# Nanobody designs against a CXXX repeat peptide modification system protein

The target was a CXXX repeat peptide modification system protein from Clostridium senegalense, possibly a single domain of it.

Target sequence: MKVMGYIDTYEKNKILVIYEKMLALKELSYSVEDYVDNKEEKNSLIKSIKLDFSNEEINYEKNWNELIKKYNWKIDSSENLILNFNDNTVLIKE

Starting nanobody, numbered sequentially along the chain: QVQLVESGGGLVQVGGSLRLSCVVSGSVSRVGIMGWYRQAPGKRREMVADISRFGFTFYAGSVKGRFTISRDNAKKTSYLQMNNVKPEDTGVYYCRLYDEDDYWGQGTQVTVSS

Co-folded model of the target and the binder:
Amino acid sequence: MKVMGYIDTYEKNKILVIYEKMLALKELSYSVEDYVDNKEEKNSLIKSIKLDFSNEEINYEKNWNELIKKYNWKIDSSENLILNFNDNTVLIKE
Amino acid sequence: QVQLVESGGGLVQVGGSLRLSCVVSGSVSRVGIMGWYRQAPGKRREMVADISRFGFTFYAGSVKGRFTISRDNAKKTSYLQMNNVKPEDTGVYYCRLYDEDDYWGQGTQVTVSS
């Protein structure tokens, strides 16, 4: 891993909120698997949750792209970026 | 147009391992959630595993701990590593690209022999 830089707390919190929404949607999908008995209803709910997850990932990407532009990081895509939420370090996975 | 091409299926012994690959080709600017589904004889198609663009994974309970999904975004490829396979893992495995439009591959047969 390579350190790209550091971000401020406001920037970290914007990323963190979206990340937590994605984790909540993942947990919701497992709850639906465990507690919804009707297979057709279950499949419909899971599809909706995963669509919402994909939309939140778009929002996650947009926030990363703003940071890449602001800090002029020379990378091809945001998909390999990792944020350490404890110290606001941005790393890239190669 | 978008095509999903599975490979890596075949015959595997109980307790063995197999790795499936799915390549997305065609006019797609980015690849969303990639997944693997399977259909056993006489059964409905069921989810096995999904992986998101940023690496979030989802597993069916029956394969958790035995199967691992991964992806290479640069190659537009997902992988399903199947370990410690069981007879109930036999079926046709379908690659899925999950987005506003659902895209499916044609499937690859996995047969677990005792």

All structures and binding effects here are computed estimates, not measurements.

## Design 1: D50N + F54A

The predicted effect of D50N + F54A on binding was strongly negative. In the binder's CDR2, Asp50 had formed a salt bridge with target Lys50, while Phe54 had rested against target Glu57, Tyr60, Glu61, Ser78 and Glu79. The edits removed a charge and a large ring together, and the variant could not be placed reliably. The starting nanobody remained the baseline.

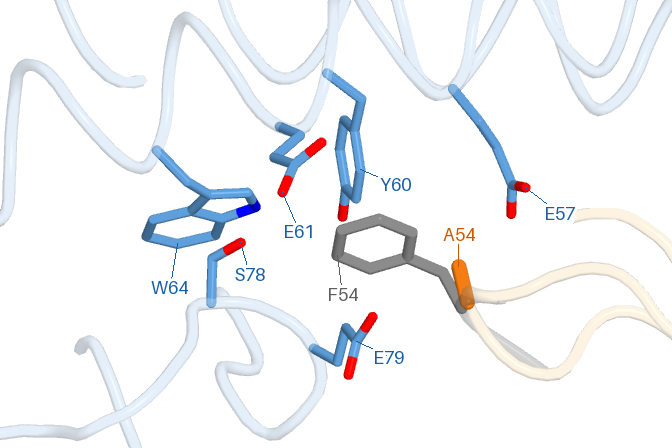
F54A overlaid on the earlier pose near target Glu57, Tyr60 and Glu79, with the old side chain gray, the new one orange and target residues blue. In every panel, a dashed line is a polar contact in that particular model; the text goes by what most predictions agree on, which may be fewer bonds.

## Design 2: S52T + Y98M

The S52T + Y98M variant was predicted to bind far less strongly than the baseline. Binder Ser52, in CDR2, had sat against target Phe53 and hydrogen-bonded to Glu57, while Tyr98, in CDR3, had only grazed target Lys50. Threonine kept the hydroxyl but added a methyl, which may have crowded the site. With no dependable pose, neither edit could be singled out.

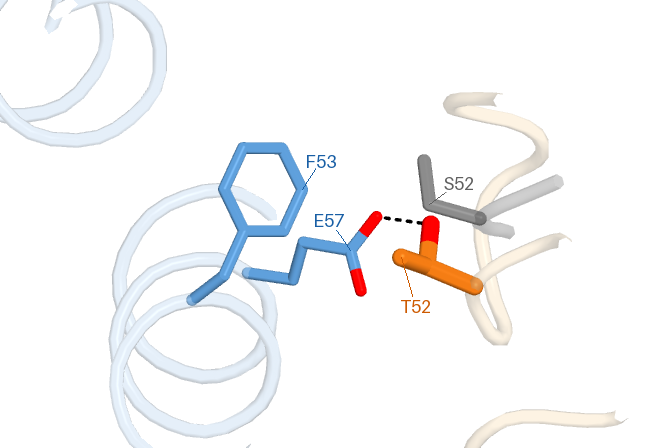
S52T beside target Phe53 and Glu57.

## Design 3: F54L + T57I

Grafting F54L + T57I onto the baseline loosened its predicted grip. Leucine replaced the broad ring of binder Phe54 with a smaller, branched group. Binder Thr57 had hydrogen-bonded to target Lys26 through its backbone, which isoleucine could in principle also do. The new pose was too uncertain to explain the loss.

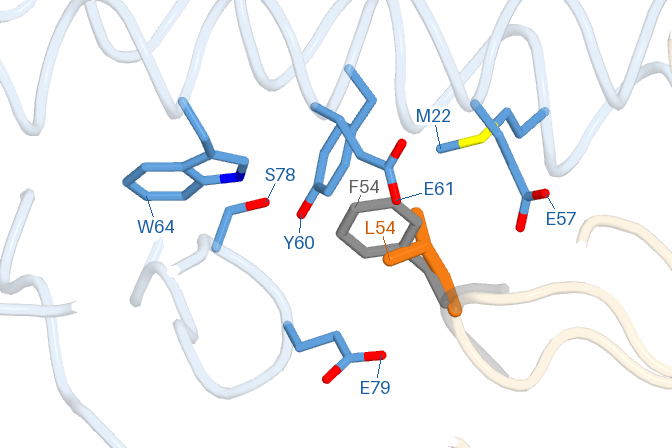
F54L among target Glu57, Tyr60, Glu61 and Glu79.

## Design 4: D50A

Owing to D50A, the modelled complex weakened sharply. Alanine could not replace the salt bridge from binder Asp50 to target Lys50, and no reliable pose emerged. This single edit suggested that the charge pair was an anchor, consistent with Design 1.

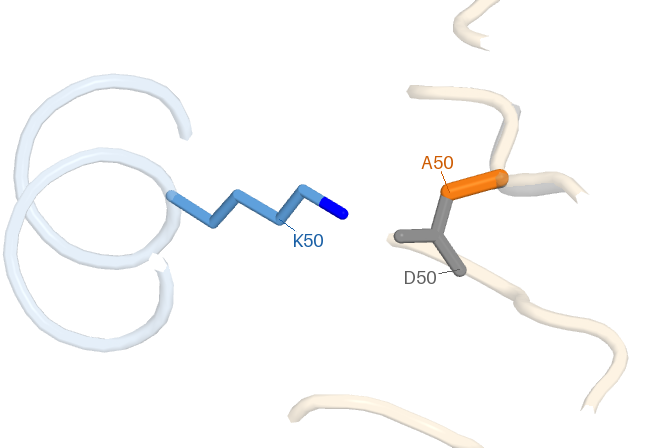
D50A overlaid on the earlier pose beside target Lys50.

## Design 5: Y98M

With Y98M alone, predicted binding rose. Where binder Tyr98 had made only glancing contact, methionine settled against target Lys50. Its flexible, nonpolar chain probably fitted the hydrocarbon stem of the lysine better than a rigid ring did. This design became the baseline, and its result cast suspicion on S52T in Design 2.

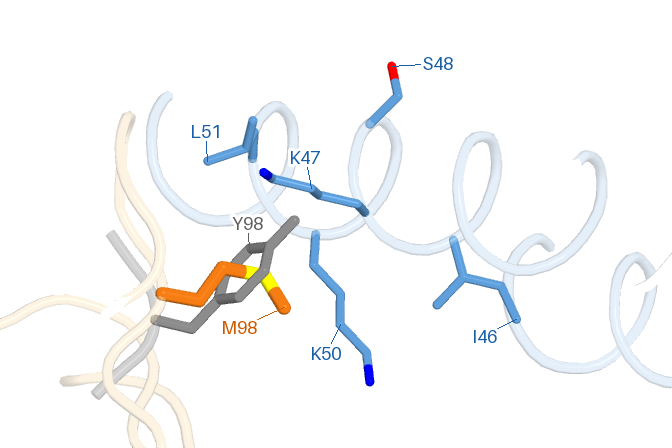
Y98M near target Lys47, Lys50 and Leu51.

## Design 6: F58A + D99Y

The computed effect of F58A + D99Y on binding was strongly negative. Binder Phe58, in CDR2, had lain against target Lys26, Lys50 and Phe53, whereas Asp99, in CDR3, had just brushed target Leu51. The variant had no trustworthy placement. Loss of the well-surrounded ring was a plausible cause, although the two edits were not separated.

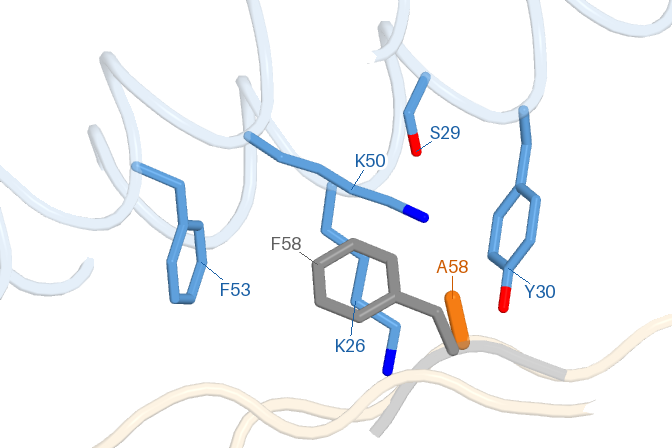
F58A overlaid on the earlier pose among target Lys26, Lys50 and Phe53.

## Design 7: S52K + M98Y

The S52K + M98Y variant appeared, in the prediction, to bind far less strongly than the baseline. Binder Lys52 still touched target Phe53 but lacked serine's hydrogen bond to Glu57, and the restored Tyr98 made no consistent contact. Binder Thr57 gained a hydrogen bond to target Lys26, but the Asp50 salt bridge disappeared, as did the CDR1 contacts from Arg30 to target Ile58 and from Ile33 to target Lys50. Lysine may have been too long for the site, though giving up Met98 presumably also cost something.

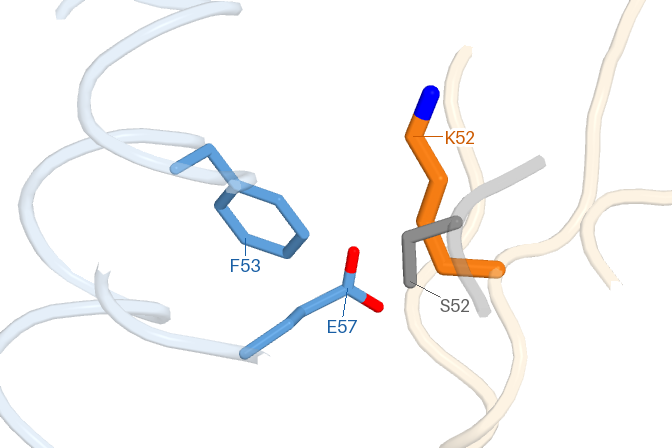
S52K beside target Phe53 and Glu57.

## Design 8: S52T + R53N

Adding S52T + R53N to the baseline greatly loosened its predicted grip. Binder Arg53, in CDR2, had formed salt bridges with target Glu61 and Glu79 and a backbone hydrogen bond to Glu57. Short, neutral asparagine was probably a poor match for this acidic patch. However, the pose was unreliable, and the extra methyl at binder position 52 could also have contributed.

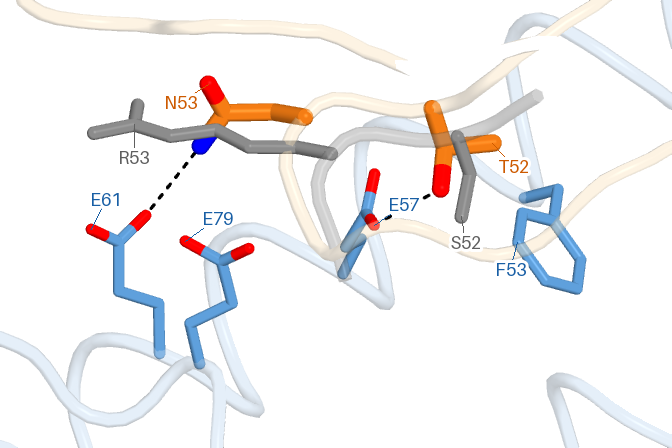
R53N and S52T near target Phe53, Glu57, Glu61 and Glu79.

## Design 9: F54G

With F54G, the modelled complex weakened. Binder Gly54 kept the backbone hydrogen bond to target Glu57 but gave up all the ring's contacts, the likely source of the loss. Binder Arg53 also lost its salt bridge to target Glu79, while Arg30 gained one to target Glu61. The baseline still carried only Y98M.

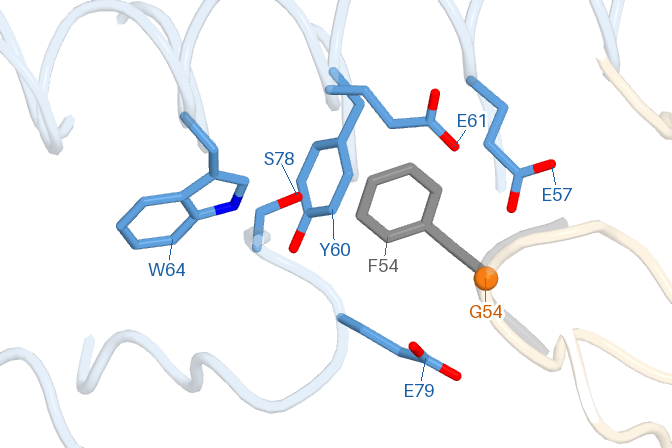
F54G near target Glu57, Tyr60, Glu61 and Glu79.

## Design 10: F56T

When F56T was tried, predicted binding dropped steeply. Binder Phe56, in CDR2, had nestled into a hydrophobic patch formed by target Tyr19, Met22, Leu23 and Phe53. Small, polar threonine presumably could not cover that surface, and the variant's position on the target became uncertain.

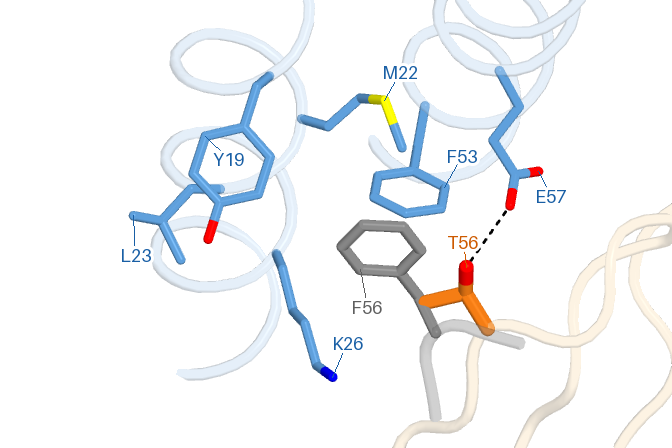
F56T by target Tyr19, Met22, Leu23 and Phe53.

## Design 11: F54G + F58W

The predicted effect of F54G + F58W on binding was positive. Binder Trp58 kept phenylalanine's contacts with target Lys26, Lys50 and Phe53, reached Tyr30 and hydrogen-bonded to Ser29. The backbones of binder Asp99 and Glu100 also gained hydrogen bonds to target Lys47. Gly54 and the two arginines behaved as in Design 9.

Since F54G alone had been unfavorable, the gain pointed to tryptophan, with its larger ring and hydrogen-bond donor. Both edits joined Y98M in the baseline.

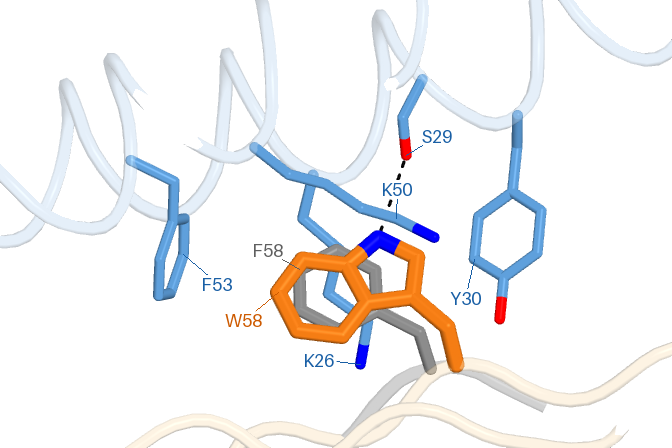
F58W among target Lys26, Ser29, Tyr30, Lys50 and Phe53.

## Design 12: G32N + F56T

The G32N + F56T variant was expected to bind less strongly than the baseline. In CDR1, binder Asn32 made a backbone hydrogen bond to target Ser54, which glycine had only skimmed, and Val31 gained contacts with target Leu51, Ser54 and Asn55. Binder Thr56 touched target Lys26 and Phe53 and hydrogen-bonded to Glu57, but left Tyr19 and Met22.

Binder Arg30 lost its salt bridge to target Glu61, and Arg53 and Tyr59 lost backbone hydrogen bonds to target Glu57 and Tyr30, respectively. The new contacts apparently did not make up for these losses.

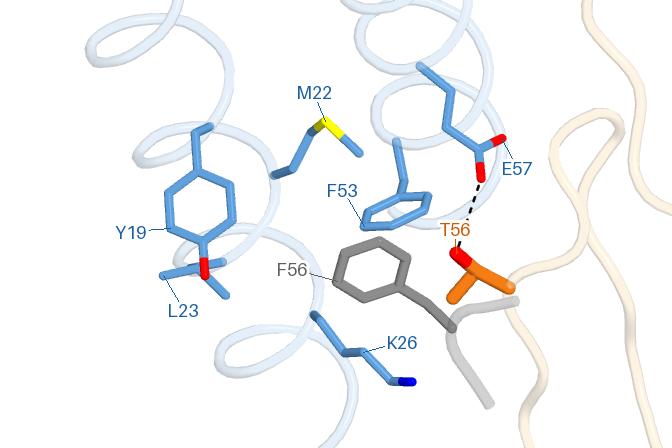
F56T near target Tyr19, Met22, Lys26, Phe53 and Glu57.

## Design 13: S52T

Grafting S52T alone onto the baseline loosened its computed grip. Binder Thr52 kept serine's contacts and also touched target Ser54, while Ile33 reached target Leu51. However, binder Arg30 lost target Ile58 and Glu61, and Arg53 lost its backbone bond to target Glu57. The added methyl seemed to disturb neighboring interactions even though the local hydrogen bond survived.

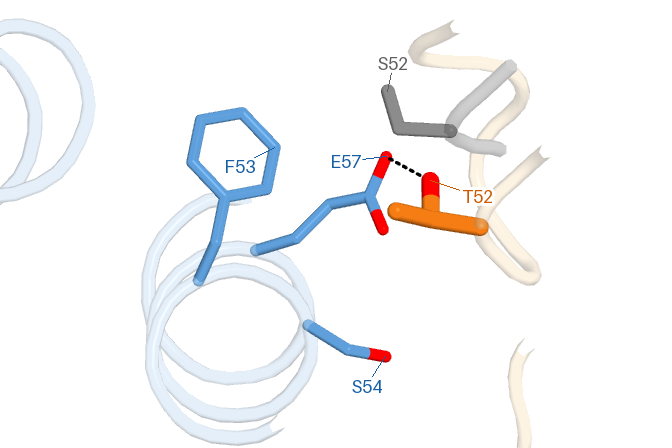
S52T beside target Phe53, Ser54 and Glu57.

## Design 14: G32N

Owing to G32N, the predicted complex weakened. Binder Asn32 and Val31 made the same new contacts as in Design 12, and a close approach between positively charged binder Arg96 and target Lys47 disappeared. Against that, binder Tyr59 lost its backbone bond to target Tyr30, and Met98 left target Lys50. Replacing glycine may have drawn CDR1 toward the target at the expense of more useful contacts.

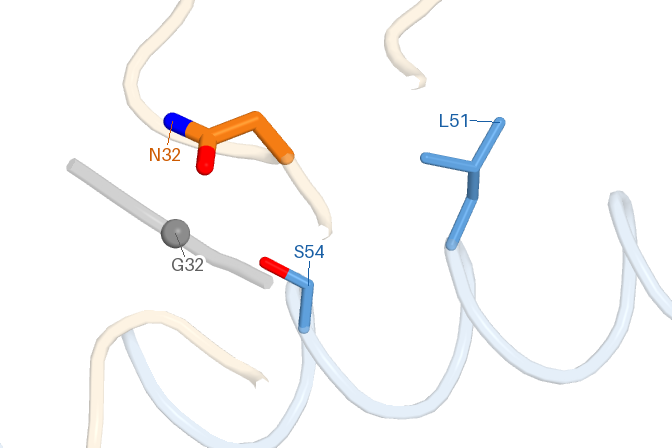
G32N beside target Leu51 and Ser54.

## Design 15: S52T + D99T

With S52T + D99T, modelled binding dropped. Binder Thr52 retained serine's contacts, but Arg30 and Arg53 suffered the same losses as in Design 13. Binder Thr99 lacked aspartate's backbone hydrogen bond to target Lys47 and only brushed Lys47 and Leu51. Because S52T was already unfavorable alone, the share due to D99T was unclear.

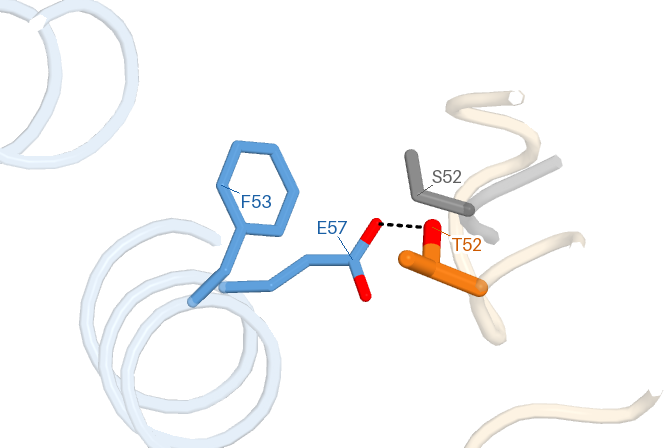
S52T beside target Phe53 and Glu57.

## Design 16: G54N + G55H

The predicted effect of G54N + G55H on binding was strongly negative. Binder Gly54 had bonded to target Glu57 through its backbone, and Gly55 had grazed the same residue. Now Asn54 lay against target Tyr60, His55 hydrogen-bonded to target Asn80, and the nanobody shifted.

Binder Ile33 moved from target Lys50 to Lys26 and Phe53, and framework Met47 met target Tyr30. The Asp50 salt bridge and Arg30's contact with target Ile58 were lost. Position 54 had previously held phenylalanine, so bulk there was an unlikely explanation. The loop may have needed glycine at 55, but that was not tested alone.

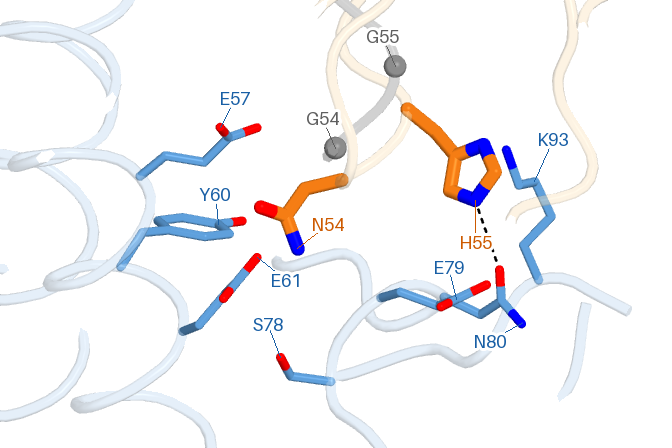
G54N and G55H near target Glu57, Tyr60 and Asn80.

## Final design: F54G + F58W + Y98M

Design 11 was the best overall. It had a confidently modelled interface and was predicted to bind far better than the starting nanobody.

Final sequence: QVQLVESGGGLVQVGGSLRLSCVVSGSVSRVGIMGWYRQAPGKRREMVADISRGGFTWYAGSVKGRFTISRDNAKKTSYLQMNNVKPEDTGVYYCRLMDEDDYWGQGTQVTVSS

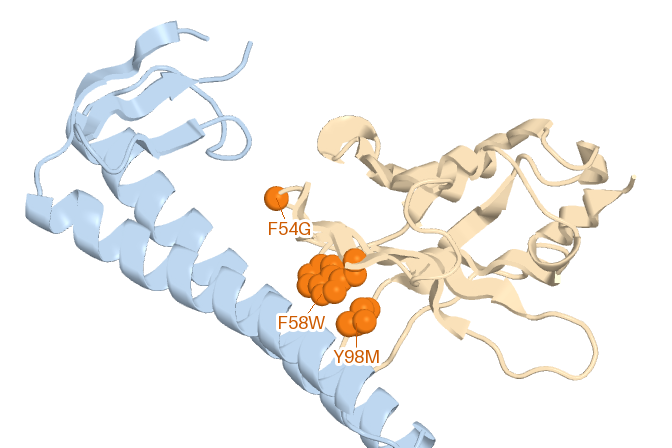
The final complex, with the target pale blue, the binder pale orange and the side chains that differ from the start as orange spheres.

## What the target wants from a binder

The predictions favored an interface centered on CDR2, with two aromatic anchors. Binder Phe56 covered target Tyr19, Met22 and Phe53, while Trp58 spanned target Lys26, Tyr30, Lys50 and Phe53 and bonded to Ser29. Around them, the models favored acidic Asp50 opposite target Lys50 and small, polar Ser52 at target Glu57, with basic Arg30 and Arg53 facing the acidic patch around target Glu61. In CDR3, flexible, nonpolar Met98 suited target Lys47, Lys50 and Leu51, while Asp99, Glu100 and Asp102 engaged Lys47.

The predictions argued against removing the binder's charge at 50, shrinking the rings at 56 or 58, enlarging Ser52 or Gly32, and replacing both glycines at 54 and 55. Gly54 was carried along with Trp58 and showed no benefit of its own. New local contacts were repeatedly disfavored when established ones were lost elsewhere.